Engineer: The target is a short-chain dehydrogenase from Mesangiospermae, possibly just one domain: MRGHNSMENQGKKVLLTSNGDEISINIAYHLAQRGCRLVLMGNEGQLRSAADKIKGSLSGVVSVEVVGLDMEEESEAVFDDAVEKARRVLGNLDAFVNCYSYEGELTD

The starting nanobody, numbered sequentially: QVQLVESGGGLVQAGGSLRLSCAASGRTSSSSIYGWFRQAPGKEREFVAVVIESLGFTDYAHSVKGRFTISRDNAKNTVYLQMNSLKPEDTAVYYCAVKVSVGRGRSRQYWGQGTQVTVSS

Predicted complex (target, then binder):
């Protein structure tokens, strides 16, 4: 079993942050295909377009919602509020996938 | 800071196999997202494979599914790409990438310098 790890994610509620890049969208697609309920967080217009493409590409009923957030906002309170909104959309939160990324080195 | 060093590239005949390694140095975690990308001459860089250990999640580009396998060794902080049934179309520079969390749902993405894979017909 340990050398053959096939984990079922059906029904899990996942918050995934994204800047709309190929990696994050492929992860979202695959999680949705496995039956997860998703909230994508980031640029609302960009991610609504991505969510529509994912739903259009998969047969069956899939749940891909969007919560807009300016991911460059430095306030933890604003971020925490957005996470709480995502939790309310999903009912609960089983996993958080951190895919909103910058290129290169941290400079702080 | 994170540095990525790819190795294991080379020249191989069609139908052959290679195993690429990507050793990470610096601070990463089990929630880090590792990926492989490739770029053939005159083409855009394209996604090959991704792994997220904390979710037990892997995914592959359609063109390599069934032939390539991504895996991770947490103890060595290394990700691998096993490439079987290689085709001339797989010829490219292969790059390792990682997304490392920096808080508030954000991450930094780092790239290796790449390793050449050449598949002869």

Every effect here comes from computed structures, and none is confirmed by experiment.

Is the binder swap F57Y likely to strengthen binding?

Analyst: No, it probably weakens it, so it is dropped. In CDR2, F57 lies against target I27, H30, L31 and R34. Tyrosine keeps only L31, and binder D59 loses its hydrogen bond to target H30. The added hydroxyl may fit poorly in this setting.

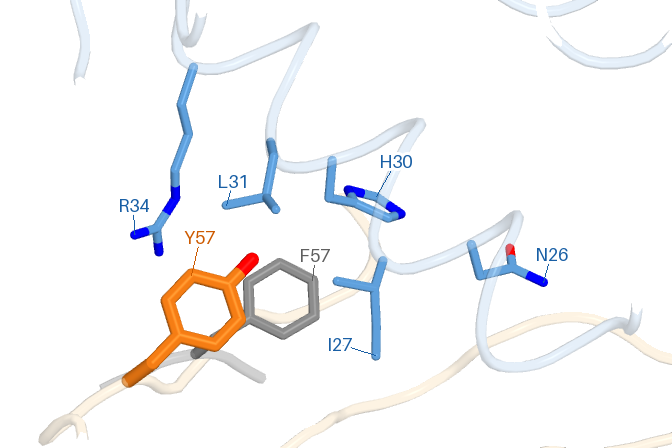
F57Y near target I27, H30, L31 and R34, with the old side chain gray, the new one orange and target residues blue. These views use one predicted model apiece and draw its polar contacts as dashes; the text follows the consensus of the predictions, so the two can differ.

Engineer: Good or bad for binding: S32A, V102L and G103R together?

Analyst: Good, by prediction, and this variant becomes the parent sequence. Positions 32 in CDR1 and 103 in CDR3 make no steady contact before or after. L102 reaches target Y102, which valine did not, while binder R106 loses touch with target M71. Leucine's extra reach may help, but no swap can be credited individually.

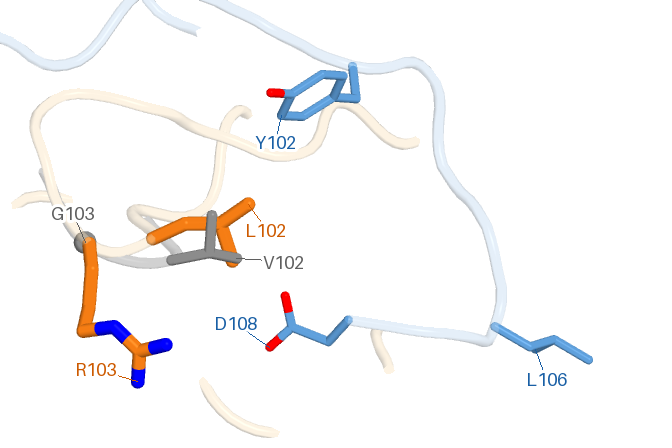
V102L and G103R near target Y102, L106 and D108.

Engineer: What is your best estimate: does D59L strengthen, weaken or preserve binding?

Analyst: Strengthens, by this estimate, and it carries forward. Aspartate in CDR2 has a hydrogen bond to target H30 and a salt bridge to R34. Leucine gives those up to rest against H30 and L31, and binder L55 gains target V14 and L31. A more continuous hydrophobic patch plausibly outweighs the polar bonds.

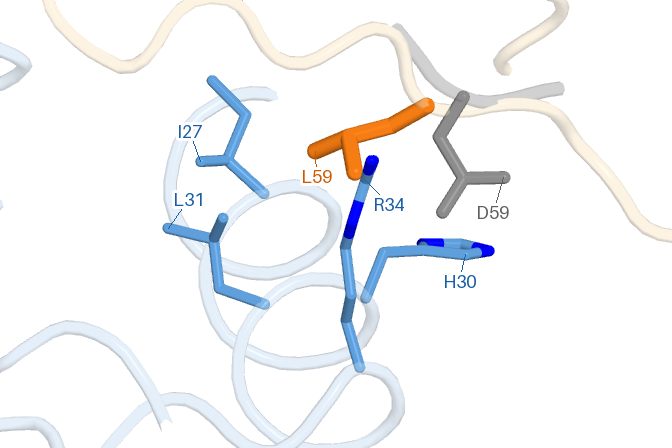
D59L near target H30, L31 and R34.

Engineer: Is K99V likely to strengthen binding?

Analyst: Yes, likely, so it joins the parent sequence. This CDR3 lysine forms a salt bridge with target D21 and hydrogen bonds with target C99 and S101. Valine keeps only the nonpolar contacts with I23 and C99, but binder Q109 now bonds to D21. Valine may avoid the cost of burying a charge while glutamine takes over the polar role.

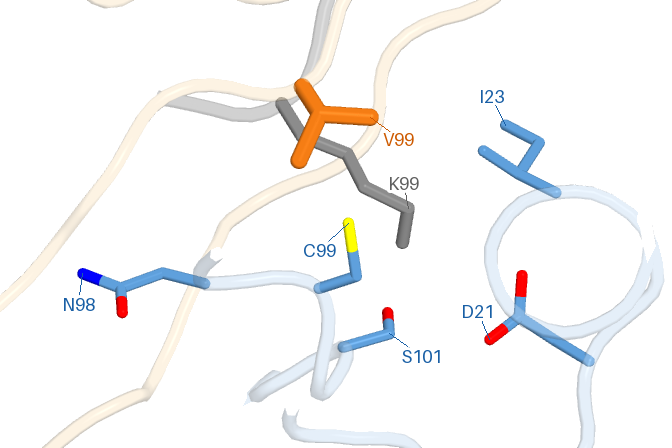
K99V near target D21, I23, C99 and S101.

Engineer: Good or bad: R104K, R108P and Q109K, all in CDR3?

Analyst: Bad, as modelled, and the parent sequence stays. K104 keeps the salt bridge to target E76 and trades E74 for D80. P108 loses arginine's hydrogen bonds to the target backbone at 102–104, and K109 pairs with target E103 instead of D21. The binder also shifts position, so the blame cannot be divided.

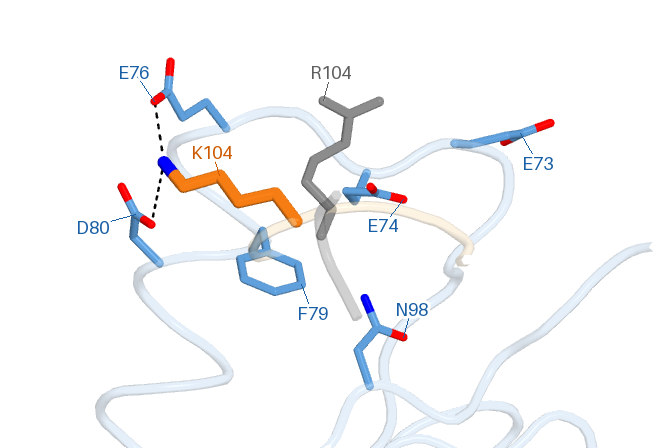
R104K near target E74, E76, F79 and D80.

Engineer: Would you estimate that G105H strengthens, weakens or preserves binding?

Analyst: Weakens, by this estimate, so glycine stays. Its backbone hydrogen bonds to target T17. Histidine reaches target F79 and F96 but loses that bond, and binder V99, S101 and R104 each lose contact. A bulky side chain probably disturbs how CDR3 sits here.

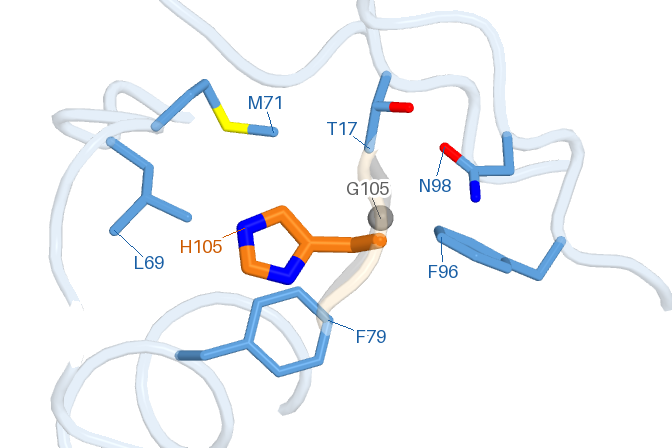
G105H near target T17, F79 and F96.

Engineer: Is S107L likely to strengthen binding?

Analyst: No, it probably weakens it greatly, and it is discarded. Serine sits against target C99, pairs backbone to backbone with Y100 and Y102, and adds a side-chain bond to Y100's backbone. With leucine, the prediction finds no reliable binding arrangement. Such close pairing likely leaves little room for bulk.

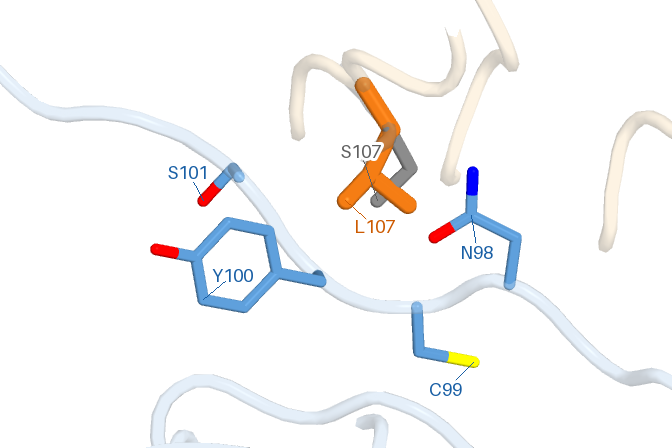
S107L near target N98, C99, Y100 and S101.

Engineer: Good or bad: F57Y on the current parent sequence?

Analyst: Neither, by prediction, so phenylalanine remains. Both rings touch target K12, L31, R34 and C36, and binder L55 adds a backbone bond to K12. The ring has different neighbors than in the starting design, which may explain why the hydroxyl is now tolerated.

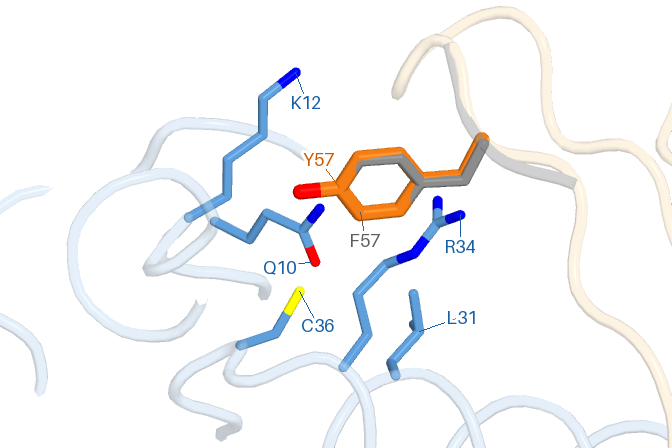
F57Y near target K12, L31, R34 and C36.

Engineer: What is your estimate for F57L, L59D and R108Y together?

Analyst: Weaker binding is predicted, and none is kept. L57 retains target L31 and R34 but loses K12 and C36. D59 regains its bond to target H30 while giving up L31. Y108 lies against target Y102 and G104 without arginine's hydrogen bonds. Thinner hydrophobic coverage by CDR2 may contribute, though this variant cannot separate the swaps.

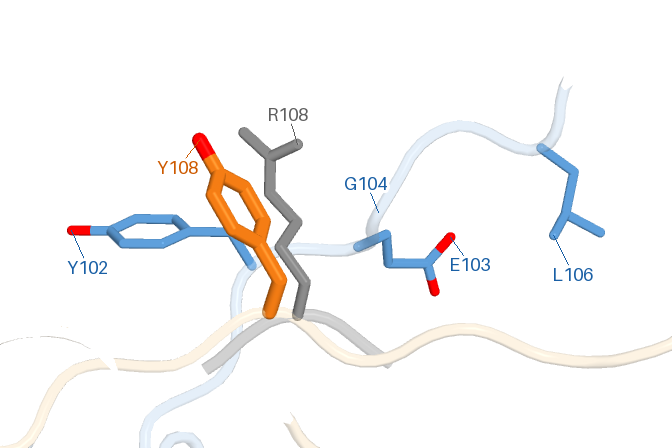
R108Y near target Y102, E103, G104 and L106.

Engineer: Are L59D, R104P and G105S likely to strengthen binding?

Analyst: No, they probably weaken it greatly, so the parent sequence stands. D59 bonds to target H30 and R34, but binder L55 loses V14 and L31. P104 and S105 both touch target F79, yet arginine's salt bridges to E74 and E76 disappear, as does glycine's bond to T17. Losing those CDR3 anchors is a plausible cause, though unproven.

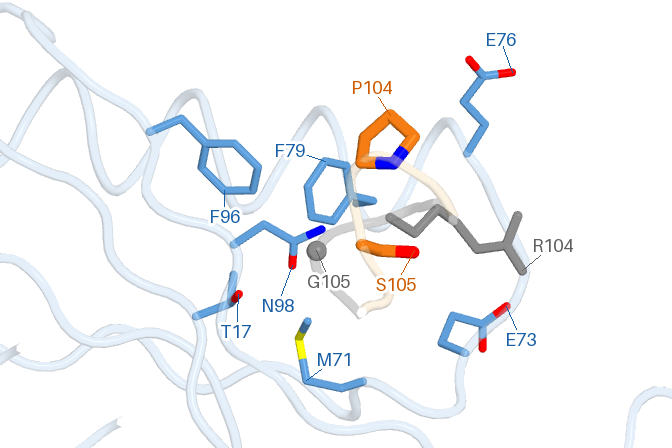
R104P and G105S near target T17, E76 and F79.

Engineer: Good or bad: Q109I?

Analyst: Bad, in the prediction, so glutamine stays. It hydrogen bonds to target D21 and the backbone of C99. Isoleucine keeps contact with target I23 and S101 and gains backbone pairing with Y102, but its side chain cannot make those bonds. Binder R106 also loses its bonds to the target backbone at 71–73. Glutamine's amide seems to help hold the loop in place.

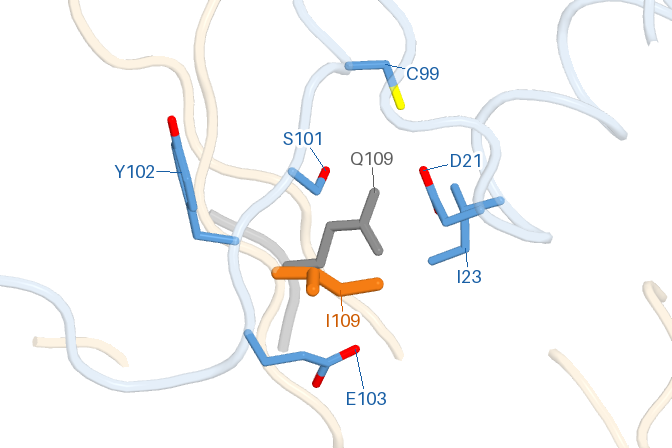
Q109I near target D21, I23, C99 and S101.

Engineer: Do L55I, L59D and S107A together strengthen, weaken or preserve binding?

Analyst: They preserve it, by this estimate, and are not adopted. I55 keeps target A95 and trades V14 and L31 for a backbone bond to K12, while D59 bonds to H30 and R34. A107 loses serine's side-chain bond but keeps the backbone pairing with target Y100 and Y102. Small size may matter more than the hydroxyl there, and leucine's advantage at 59 may depend on its neighbors.

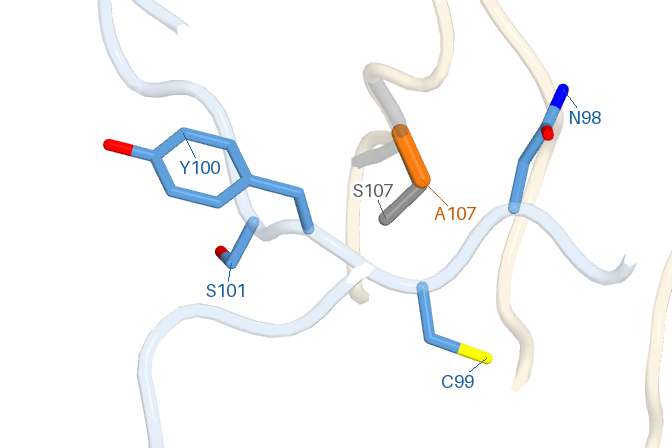
S107A near target C99, Y100 and S101.

Engineer: Is T58N likely to strengthen binding?

Analyst: No, it is probably neutral, and threonine stays. Its backbone bonds to target R34, which asparagine only grazes. Nearby, binder I52 gains target I27 and V97 while L55 loses V14 and A95, so the changes in CDR2 may cancel.

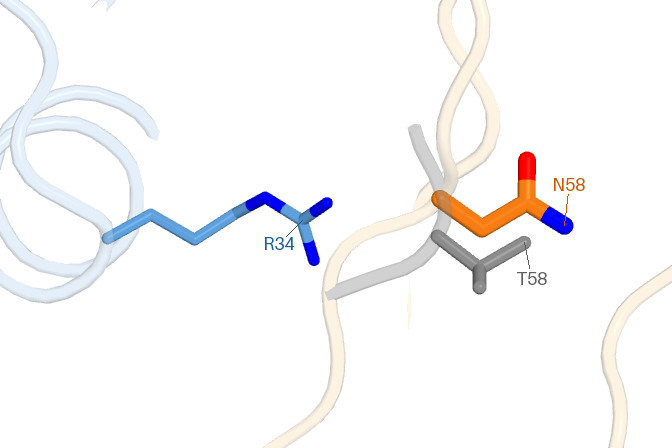
T58N near target R34.

Engineer: Good or bad: R106G, S107I and R108H?

Analyst: Very bad, as modelled, and all are dropped. In the parent sequence, R106 bonds to the target backbone at 71–73 and forms a salt bridge with E74, while S107 and R108 grip the target loop spanning Y100 to G104. The variant has no dependable placement on the target. Bulk at 107 could suffice, as with leucine, but both arginines are gone too.

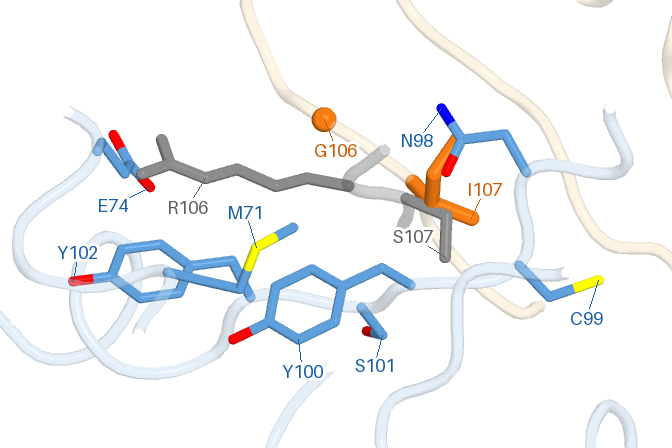
S107I and R106G near target M71, E74, Y100 and Y102.

Engineer: What is your best estimate for I33V?

Analyst: Binding is predicted to be preserved, and the parent sequence is unchanged. This CDR1 isoleucine only brushes target I27, V97 and C99. Valine settles against I27, while binder V50 loses that contact. Trimming a marginal side chain seems to cost little.

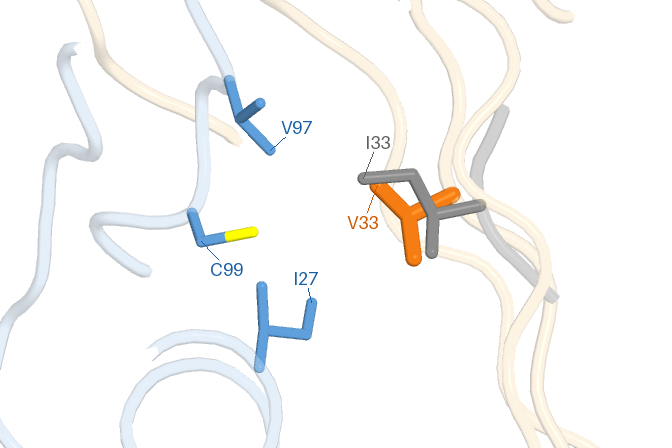
I33V near target I27, V97 and C99.

Engineer: Is R108Y alone likely to strengthen binding?

Analyst: No, it is probably neutral, so arginine stays. Tyrosine replaces the hydrogen bonds to the target backbone at 102–104 with ring contacts to Y102 and G104, which may compensate. This suggests that the earlier loss with F57L and L59D involves those swaps or the combination.

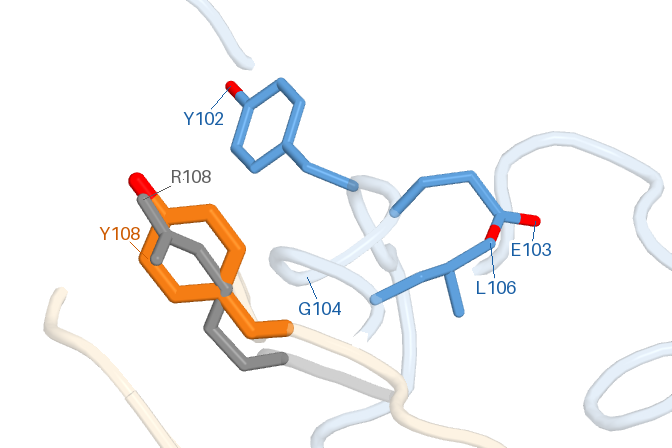
R108Y near target Y102, E103, G104 and L106.

Engineer: Which design is best overall?

Analyst: The one carrying S32A, D59L, K99V, V102L and G103R, predicted to bind far better than the start: QVQLVESGGGLVQAGGSLRLSCAASGRTSSSAIYGWFRQAPGKEREFVAVVIESLGFTLYAHSVKGRFTISRDNAKNTVYLQMNSLKPEDTAVYYCAVVVSLRRGRSRQYWGQGTQVTVSS

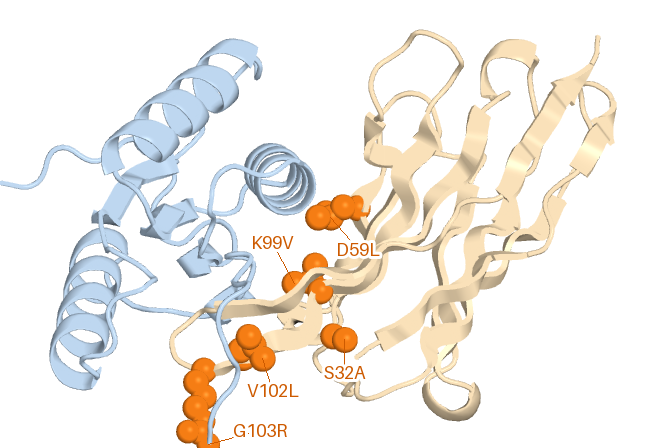
The whole final complex, with the target pale blue, the binder pale orange and side chains that differ from the start as orange spheres.

Engineer: What does this target want from a binder?

Analyst: The predictions favor hydrophobic side chains over the target helix carrying I23, I27 and L31: L55, F57 and L59 in CDR2, and V99 in CDR3, supported by framework F37, F47 and W111. At 59 and 99, nonpolar residues outperform the original charges in single swaps.

Elsewhere in CDR3, they favor glycine at 105 against target T17, a small residue at 107 for backbone pairing with target Y100 and Y102, and glutamine at 109 for target D21. Binder R104 and R106 complement the acidic patch around target E74 and E76, though neither is swapped alone. Binder positions 33, 58 and 108 tolerate the single swaps tried. The changes to avoid are bulk at 105 or 107 and the loss of glutamine's polar side chain at 109.